A binder to this site on the MORN repeat variant from Parapedobacter had to cover aromatic side chains exposed on β-strands while accommodating the polar and charged groups around them. Rings offer surface for hydrophobic packing, but burying a polar neighbor without a partner is costly.

Target sequence: MKTLLLLCAALLTSGKTTPEVTLPAADTYFYGTLNGKKFTGRPGEFYYWFAGEDLFLSCNFSESEMFYAWINGMGPTARTGTFAWYDGSSYAGQKGKAILQQIIHGNSYSRPDTWRKVCEPGGHTKYQASEGGITISKIETANGETFLEGTMTATLWDNRTRCNAAKAADVSIAFRIAESKL

Starting nanobody (VHH) sequence: QVQLQESGGGLVQAGDSLRLSCAASGRIFDNSAFGWFRQAPGKEREFVAGIYWAIDYTHYADFVKGRFTISRDNVKNTVYLQMNSLKPEDTAVYYCAATRRMRDLARRELYQYWGQGTQVTVSS

Residues are numbered sequentially along each chain, not by an antibody scheme. All structures and binding effects were modeled, and none has been tested experimentally.

At the start, the binder's CDR1 lay against target I103 and H105, CDR2 against W49, F56 and W70, and CDR3 against Y47, W49, Y68 and L182. Each step applied swaps to the binder and compared the result with the template, the best design so far. Swaps were carried forward only when a step replaced the template.

## Step 1: CDR2

I55→V + D56→Y + Y57→Q sharply reduced predicted binding. In the template, binder I55 touched target W70, binder D56 formed a salt bridge with target R111, and binder Y57 packed and hydrogen-bonded around target A51 and D54. The variant could not be placed reliably; losing a methylene, a charge and a ring together may have weakened the loop's hold.

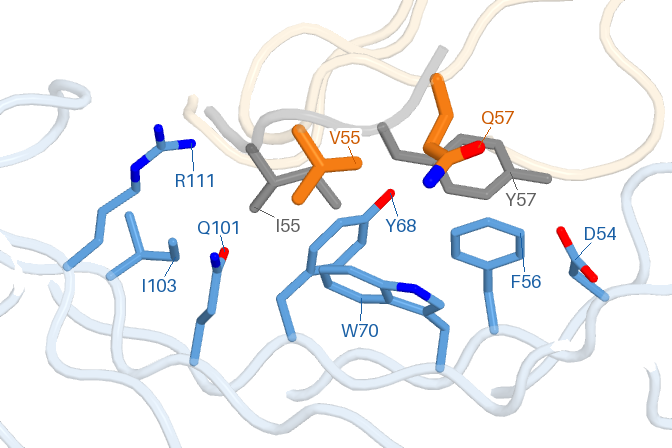
I55→V and Y57→Q near target D54, F56 and W70, with old side chains gray, new ones orange and target residues blue. Each close-up shows one of several predicted models, with close polar atoms joined by dashes; some don't hold up in repeat predictions, and the text doesn't count them.

## Step 2: CDR2 and CDR3

A54→Y + R101→Q + M102→V made the nanobody less likely to bind, by the model. Binder A54 had rested on target I103, binder R101 on target Y47, and binder M102 on target W49 and Y68. No dependable pose emerged, leaving crowding by tyrosine and the shorter CDR3 side chains as possible causes.

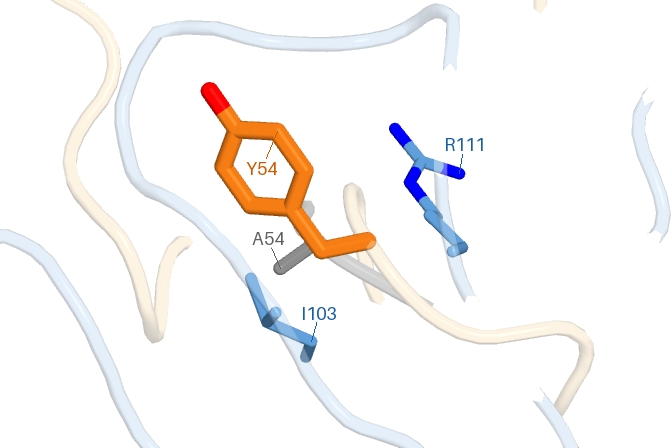
A54→Y beside target I103 and R111.

## Step 3: All three loops

With R27→L + Y57→V + R103→S, predicted binding improved greatly. Binder position 27 made no lasting contact either way. Valine 57 gave up tyrosine's hydrogen bonds but packed on target F56 and W70. Binder R103 had only grazed the target, whereas serine made a backbone hydrogen bond to target W49. Removing a long cation near target K181 may have let CDR3 settle closer, although no swap was tested alone. Despite losing the salt bridge from binder D56, this design became the template.

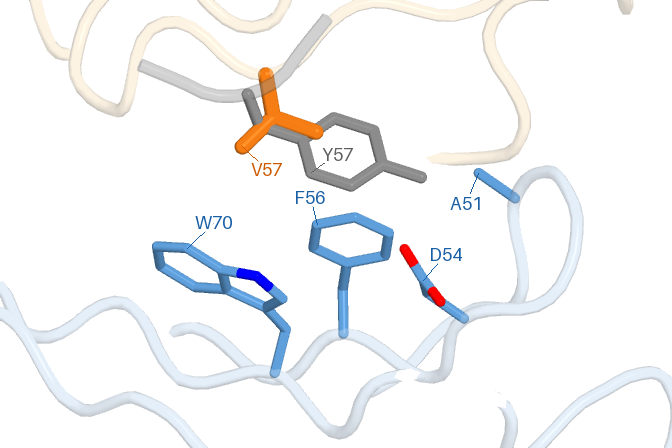
Y57→V among target A51, D54, F56 and W70.

## Step 4: CDR1 and CDR3

Predicted binding fell steeply with N31→K + R107→W + E109→V. Binder N31 had hydrogen-bonded to target H105, while binder R107 packed on target L182 and E109 skimmed it. The new pose was uncertain. Lysine may have been a poor substitute for the short, neutral amide.

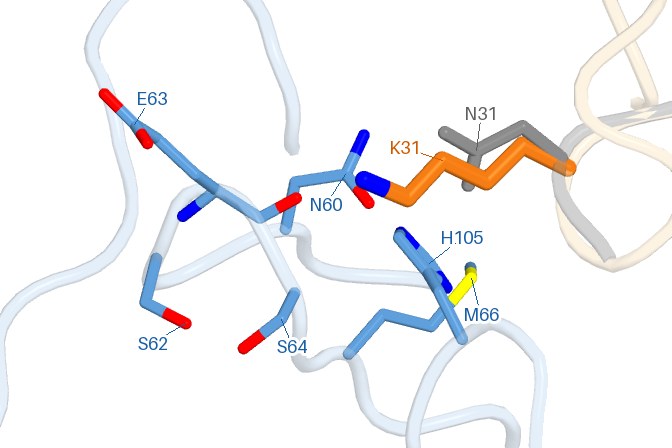
N31→K, overlaid on the template's pose, near target N60, M66 and H105.

## Step 5: All three loops

The model rated D30→P + A54→S + M102→S much less likely to bind. Binder D30 had hydrogen-bonded to the backbone of target G106 and paired with R111, roles that proline cannot fill. The serines replaced nonpolar side chains that had faced target Y68 and I103 (binder 54) and Y47 and W49 (binder 102). Either kind of change could have mattered, as no trustworthy complex was obtained.

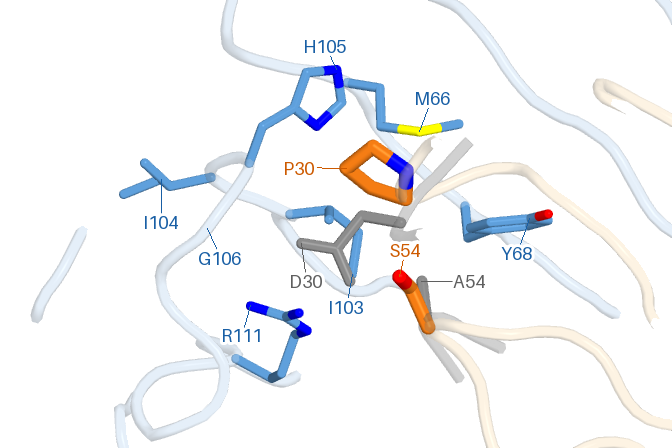
D30→P and A54→S, overlaid on the template's pose, near target Y68, I103, H105 and R111.

## Step 6: CDR2 and CDR3

A54→Y + I55→L + E109→L caused a large drop in predicted binding. Binder A54 and I55 had fitted against target F56, Y68, W70 and I103, while binder E109 was peripheral. The model found no convincing arrangement. Added bulk and shifted branching may have spoiled a fit that depended on shape as well as hydrophobicity.

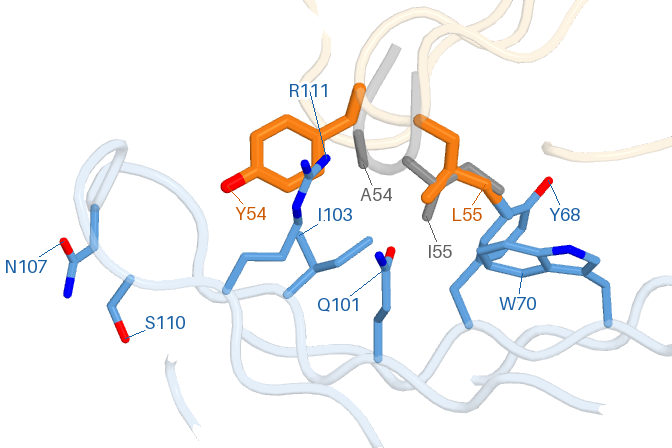
A54→Y and I55→L near target Y68, W70 and I103.

## Step 7: CDR3

T99→I + S103→R + L105→T reduced predicted binding. Binder positions 99 and 105 had no stable target contacts before or after. The restored arginine reached target S180, K181 and L182, but the backbone bond to target W49 disappeared, along with some CDR2 packing. These new contacts at the chain's end apparently did not compensate for the losses on the strands.

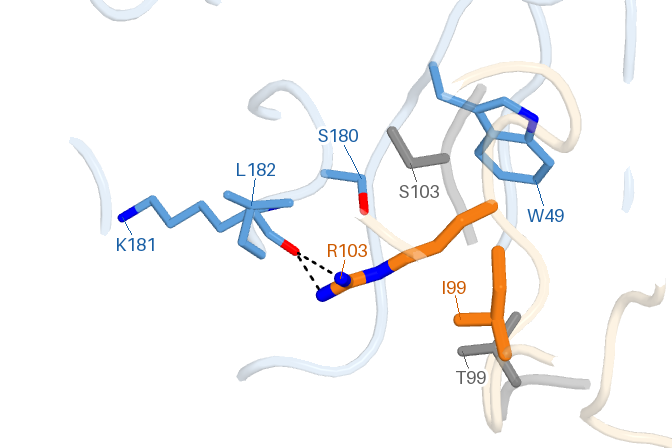
S103→R and T99→I with target W49, S180, K181 and L182.

## Step 8: CDR2 and CDR3

After Y52→F + V57→I + S103→D, the design was far less likely to bind, by the model. Phenylalanine lacked the hydroxyl of binder Y52, which had hydrogen-bonded to target W49. Isoleucine added bulk where valine had met target F56 and W70, and aspartate brought a charge to another contact with W49. Without a credible pose, these costs remained conjectures.

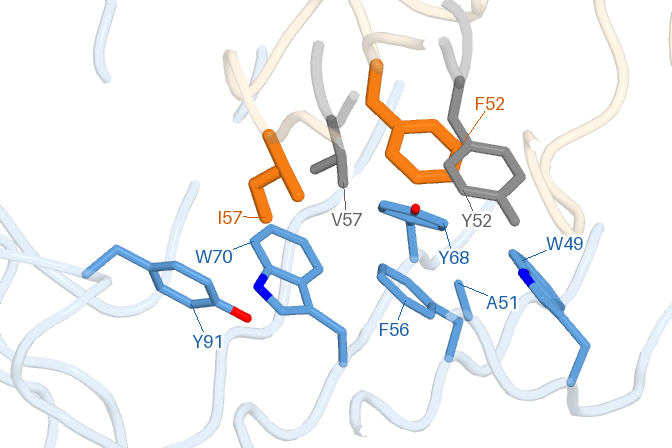
Y52→F and V57→I near target W49, F56 and W70.

## Step 9: CDR1 and CDR3

Predicted binding declined with N31→R + R101→F + L110→I. Arginine 31 traded the bond to target H105 for bonds to the backbone of target S62 and E63, but approached target R42, a probable source of repulsion. The binder's new F101 and I110 both packed on target L182, while CDR2 lost contacts with target A51 and Y68.

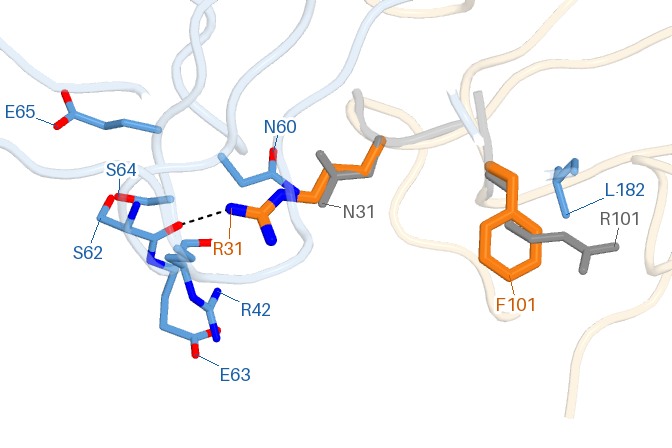
N31→R and R101→F with target R42, S62, E63 and L182.

## Step 10: CDR2 and CDR3

H59→K + S103→T + D104→E lowered predicted binding substantially. Binder H59 had packed on target A51, S103 had bonded to target W49, and D104 had brushed the same strand. The swaps looked conservative, yet the binder's placement became unreliable, and the earlier contacts did not reveal why.

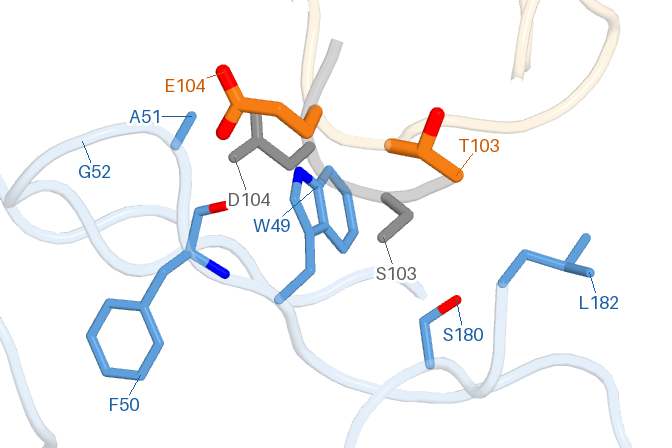
S103→T and D104→E beside target W49, F50 and A51.

## Step 11: CDR2 and CDR3

A54→L + R101→W + D104→L left the nanobody much less likely to bind, by the model. Binder R101 and D104 had made only glancing contacts, whereas A54 had packed on target Y68 and I103. No clear pose resulted. Larger hydrophobic groups help only where there is room, which may have been lacking here.

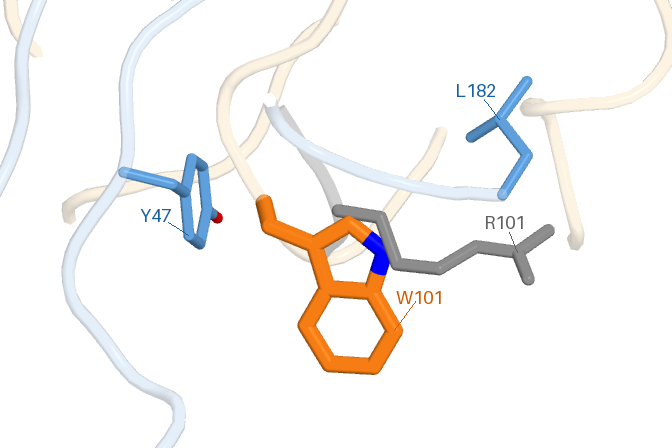
R101→W, overlaid on the template's pose, near target Y47 and L182.

## Step 12: CDR2 and CDR3

For Y52→F + V57→Y + M102→F, predicted binding was greatly reduced and the pose was doubtful. Binder Y52 again lost its hydroxyl near target W49, and a ring returned to binder position 57 beside target F56. A rigid phenylalanine also replaced the flexible methionine against target Y47 and W49, possibly crowding those rings.

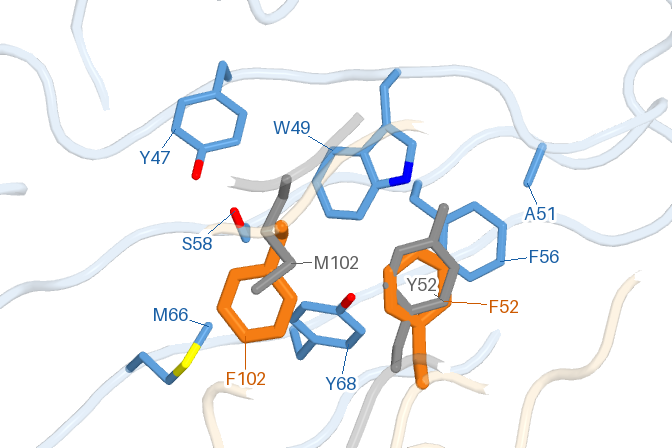
M102→F and Y52→F among target Y47, W49, F56 and Y68.

## Step 13: All three loops

L27→R + V57→Y + M102→A made the design more likely to bind, by the model, and it became the template. Binder position 27 still had no steady partner. Tyrosine 57 regained its hydrogen bond to target D54 and packed on F56. Alanine 102 kept contact with target W49 but left Y47, which now hydrogen-bonded to binder N31; N31 also packed on target M66. Trimming methionine may have made room for CDR1. Because step 12 also contained V57→Y, that swap did not by itself guarantee a gain.

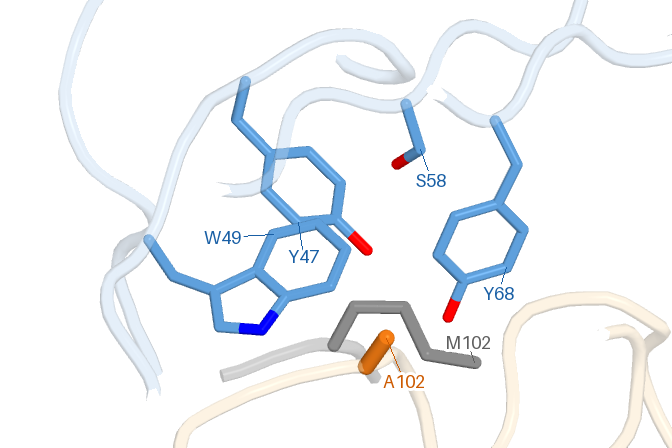
M102→A near target Y47, W49 and Y68.

## Step 14: CDR1 and CDR3

Predicted binding was reduced by I28→K + A102→M + S103→T. Lysine 28 turned a marginal contact with target H105 into packing and bonded to the backbone of target E63. Threonine 103 preserved the backbone bond to target W49. Methionine 102 reached target W49 and Y68, but binder N31 lost target Y47 and M66, consistent with competition for space between the two binder residues.

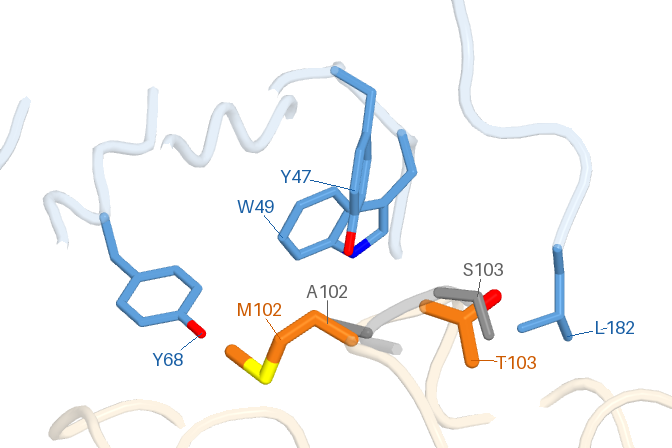
A102→M and S103→T with target Y47, W49, Y68 and L182.

## Step 15: CDR1 and CDR2

I28→A + A54→M + D56→L brought a severe fall in predicted binding. Alanine 28 lost its slight touch on target H105, and leucine 56, like aspartate, hardly met target R111. Methionine 54 retained target I103 but lost Y68 and the backbone bond to R111. Binder I55 also left target F56, suggesting that the longer neighbor had displaced CDR2.

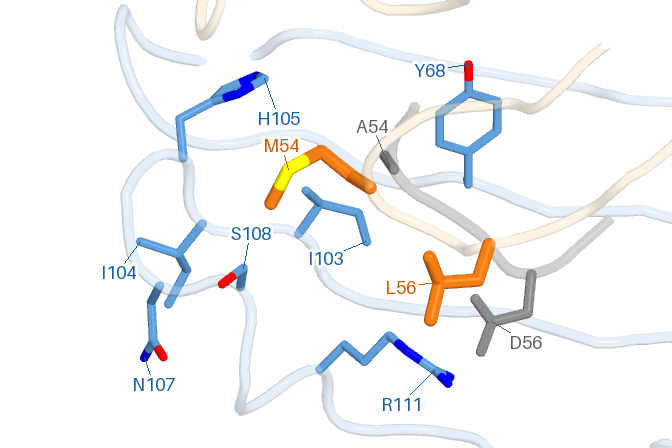
A54→M and D56→L near target Y68, I103 and R111.

## Step 16: All three loops

The model judged D30→T + A54→F + R101→W far less likely to bind. Threonine 30 still touched target H105 but lost the hydrogen bond to it and the packing on I103. Phenylalanine 54 met both residues while giving up target Y68 and R111. Tryptophan 101 spread over target E45, Y47 and L182 but lost arginine's bond to S180. The extra aromatic surface seemingly could not offset the missing polar contacts.

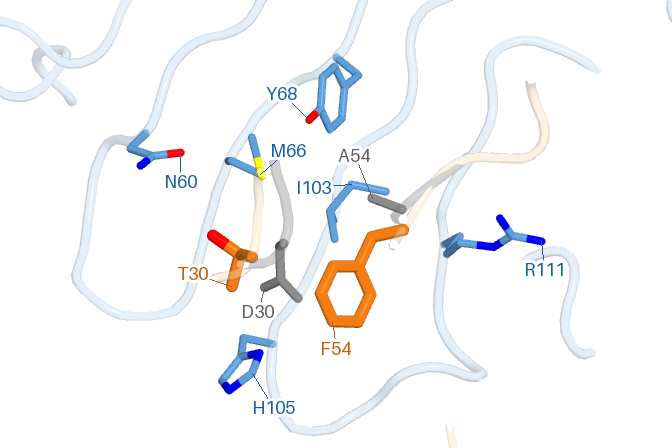
A54→F and D30→T near target Y68, I103, H105 and R111.

## Step 17: CDR2 and CDR3

With Y52→E + Y57→E + S103→T, predicted binding dropped markedly and no pose was well supported. The binder's tyrosines had packed on target F56 and hydrogen-bonded to target W49 and D54. Glutamates removed both rings and probably put negative charge near that aspartate. Threonine 103 was a less obvious culprit, having kept the bond to target W49 in step 14.

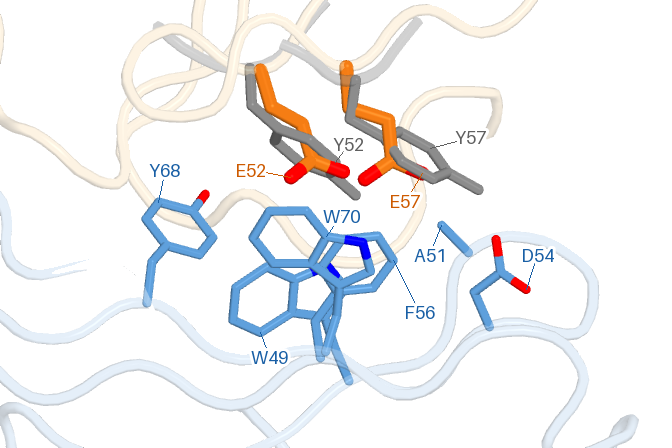
Y57→E and Y52→E, overlaid on the template's pose, near target W49, D54 and F56.

## What the target favored

The best design came from step 13: QVQLQESGGGLVQAGDSLRLSCAASGRIFDNSAFGWFRQAPGKEREFVAGIYWAIDYTHYADFVKGRFTISRDNVKNTVYLQMNSLKPEDTAVYYCAATRRASDLARRELYQYWGQGTQVTVSS

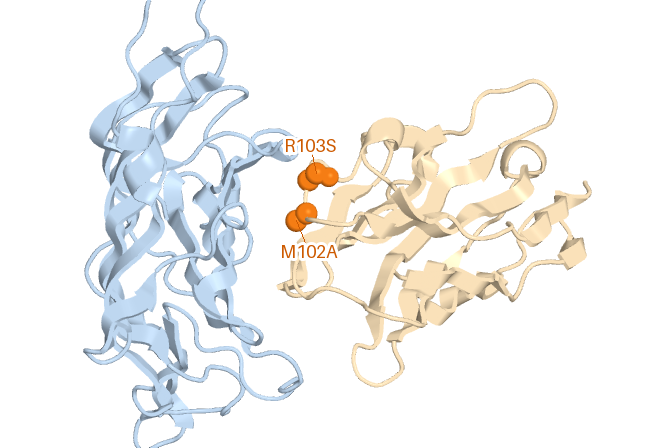
The whole final complex, with the target pale blue, the binder pale orange and side chains that differ from the start as orange spheres.

This design differed from the start only by M102→A + R103→S. Its predicted binding was much improved, with moderate confidence in the modeled interface. Since swaps came in groups, preferences at single positions remained inferences.

The predictions favored small CDR3 residues against target W49: alanine at binder position 102 for packing, and serine at 103 with its backbone hydrogen bond. In CDR2 they favored tyrosine at 52 for target W49 and F56, alanine at 54 against Y68 and I103, and isoleucine at 55 across F56, Y68 and W70. Binder position 57 accepted valine or tyrosine, the latter reaching target D54. Polar contacts completed the interface, with binder D30 bonding to target H105, N31 to Y47, N74 to R111 and R101 to S180.

The predictions disfavored every tested replacement of binder A54 or Y52, long cations at 31 or arginine at 103, aromatic rings at 101, and glutamates in place of the CDR2 tyrosines. Overall, they favored a close fit to the target's exposed rings, with hydrogen bonds preserved, over added hydrophobic bulk.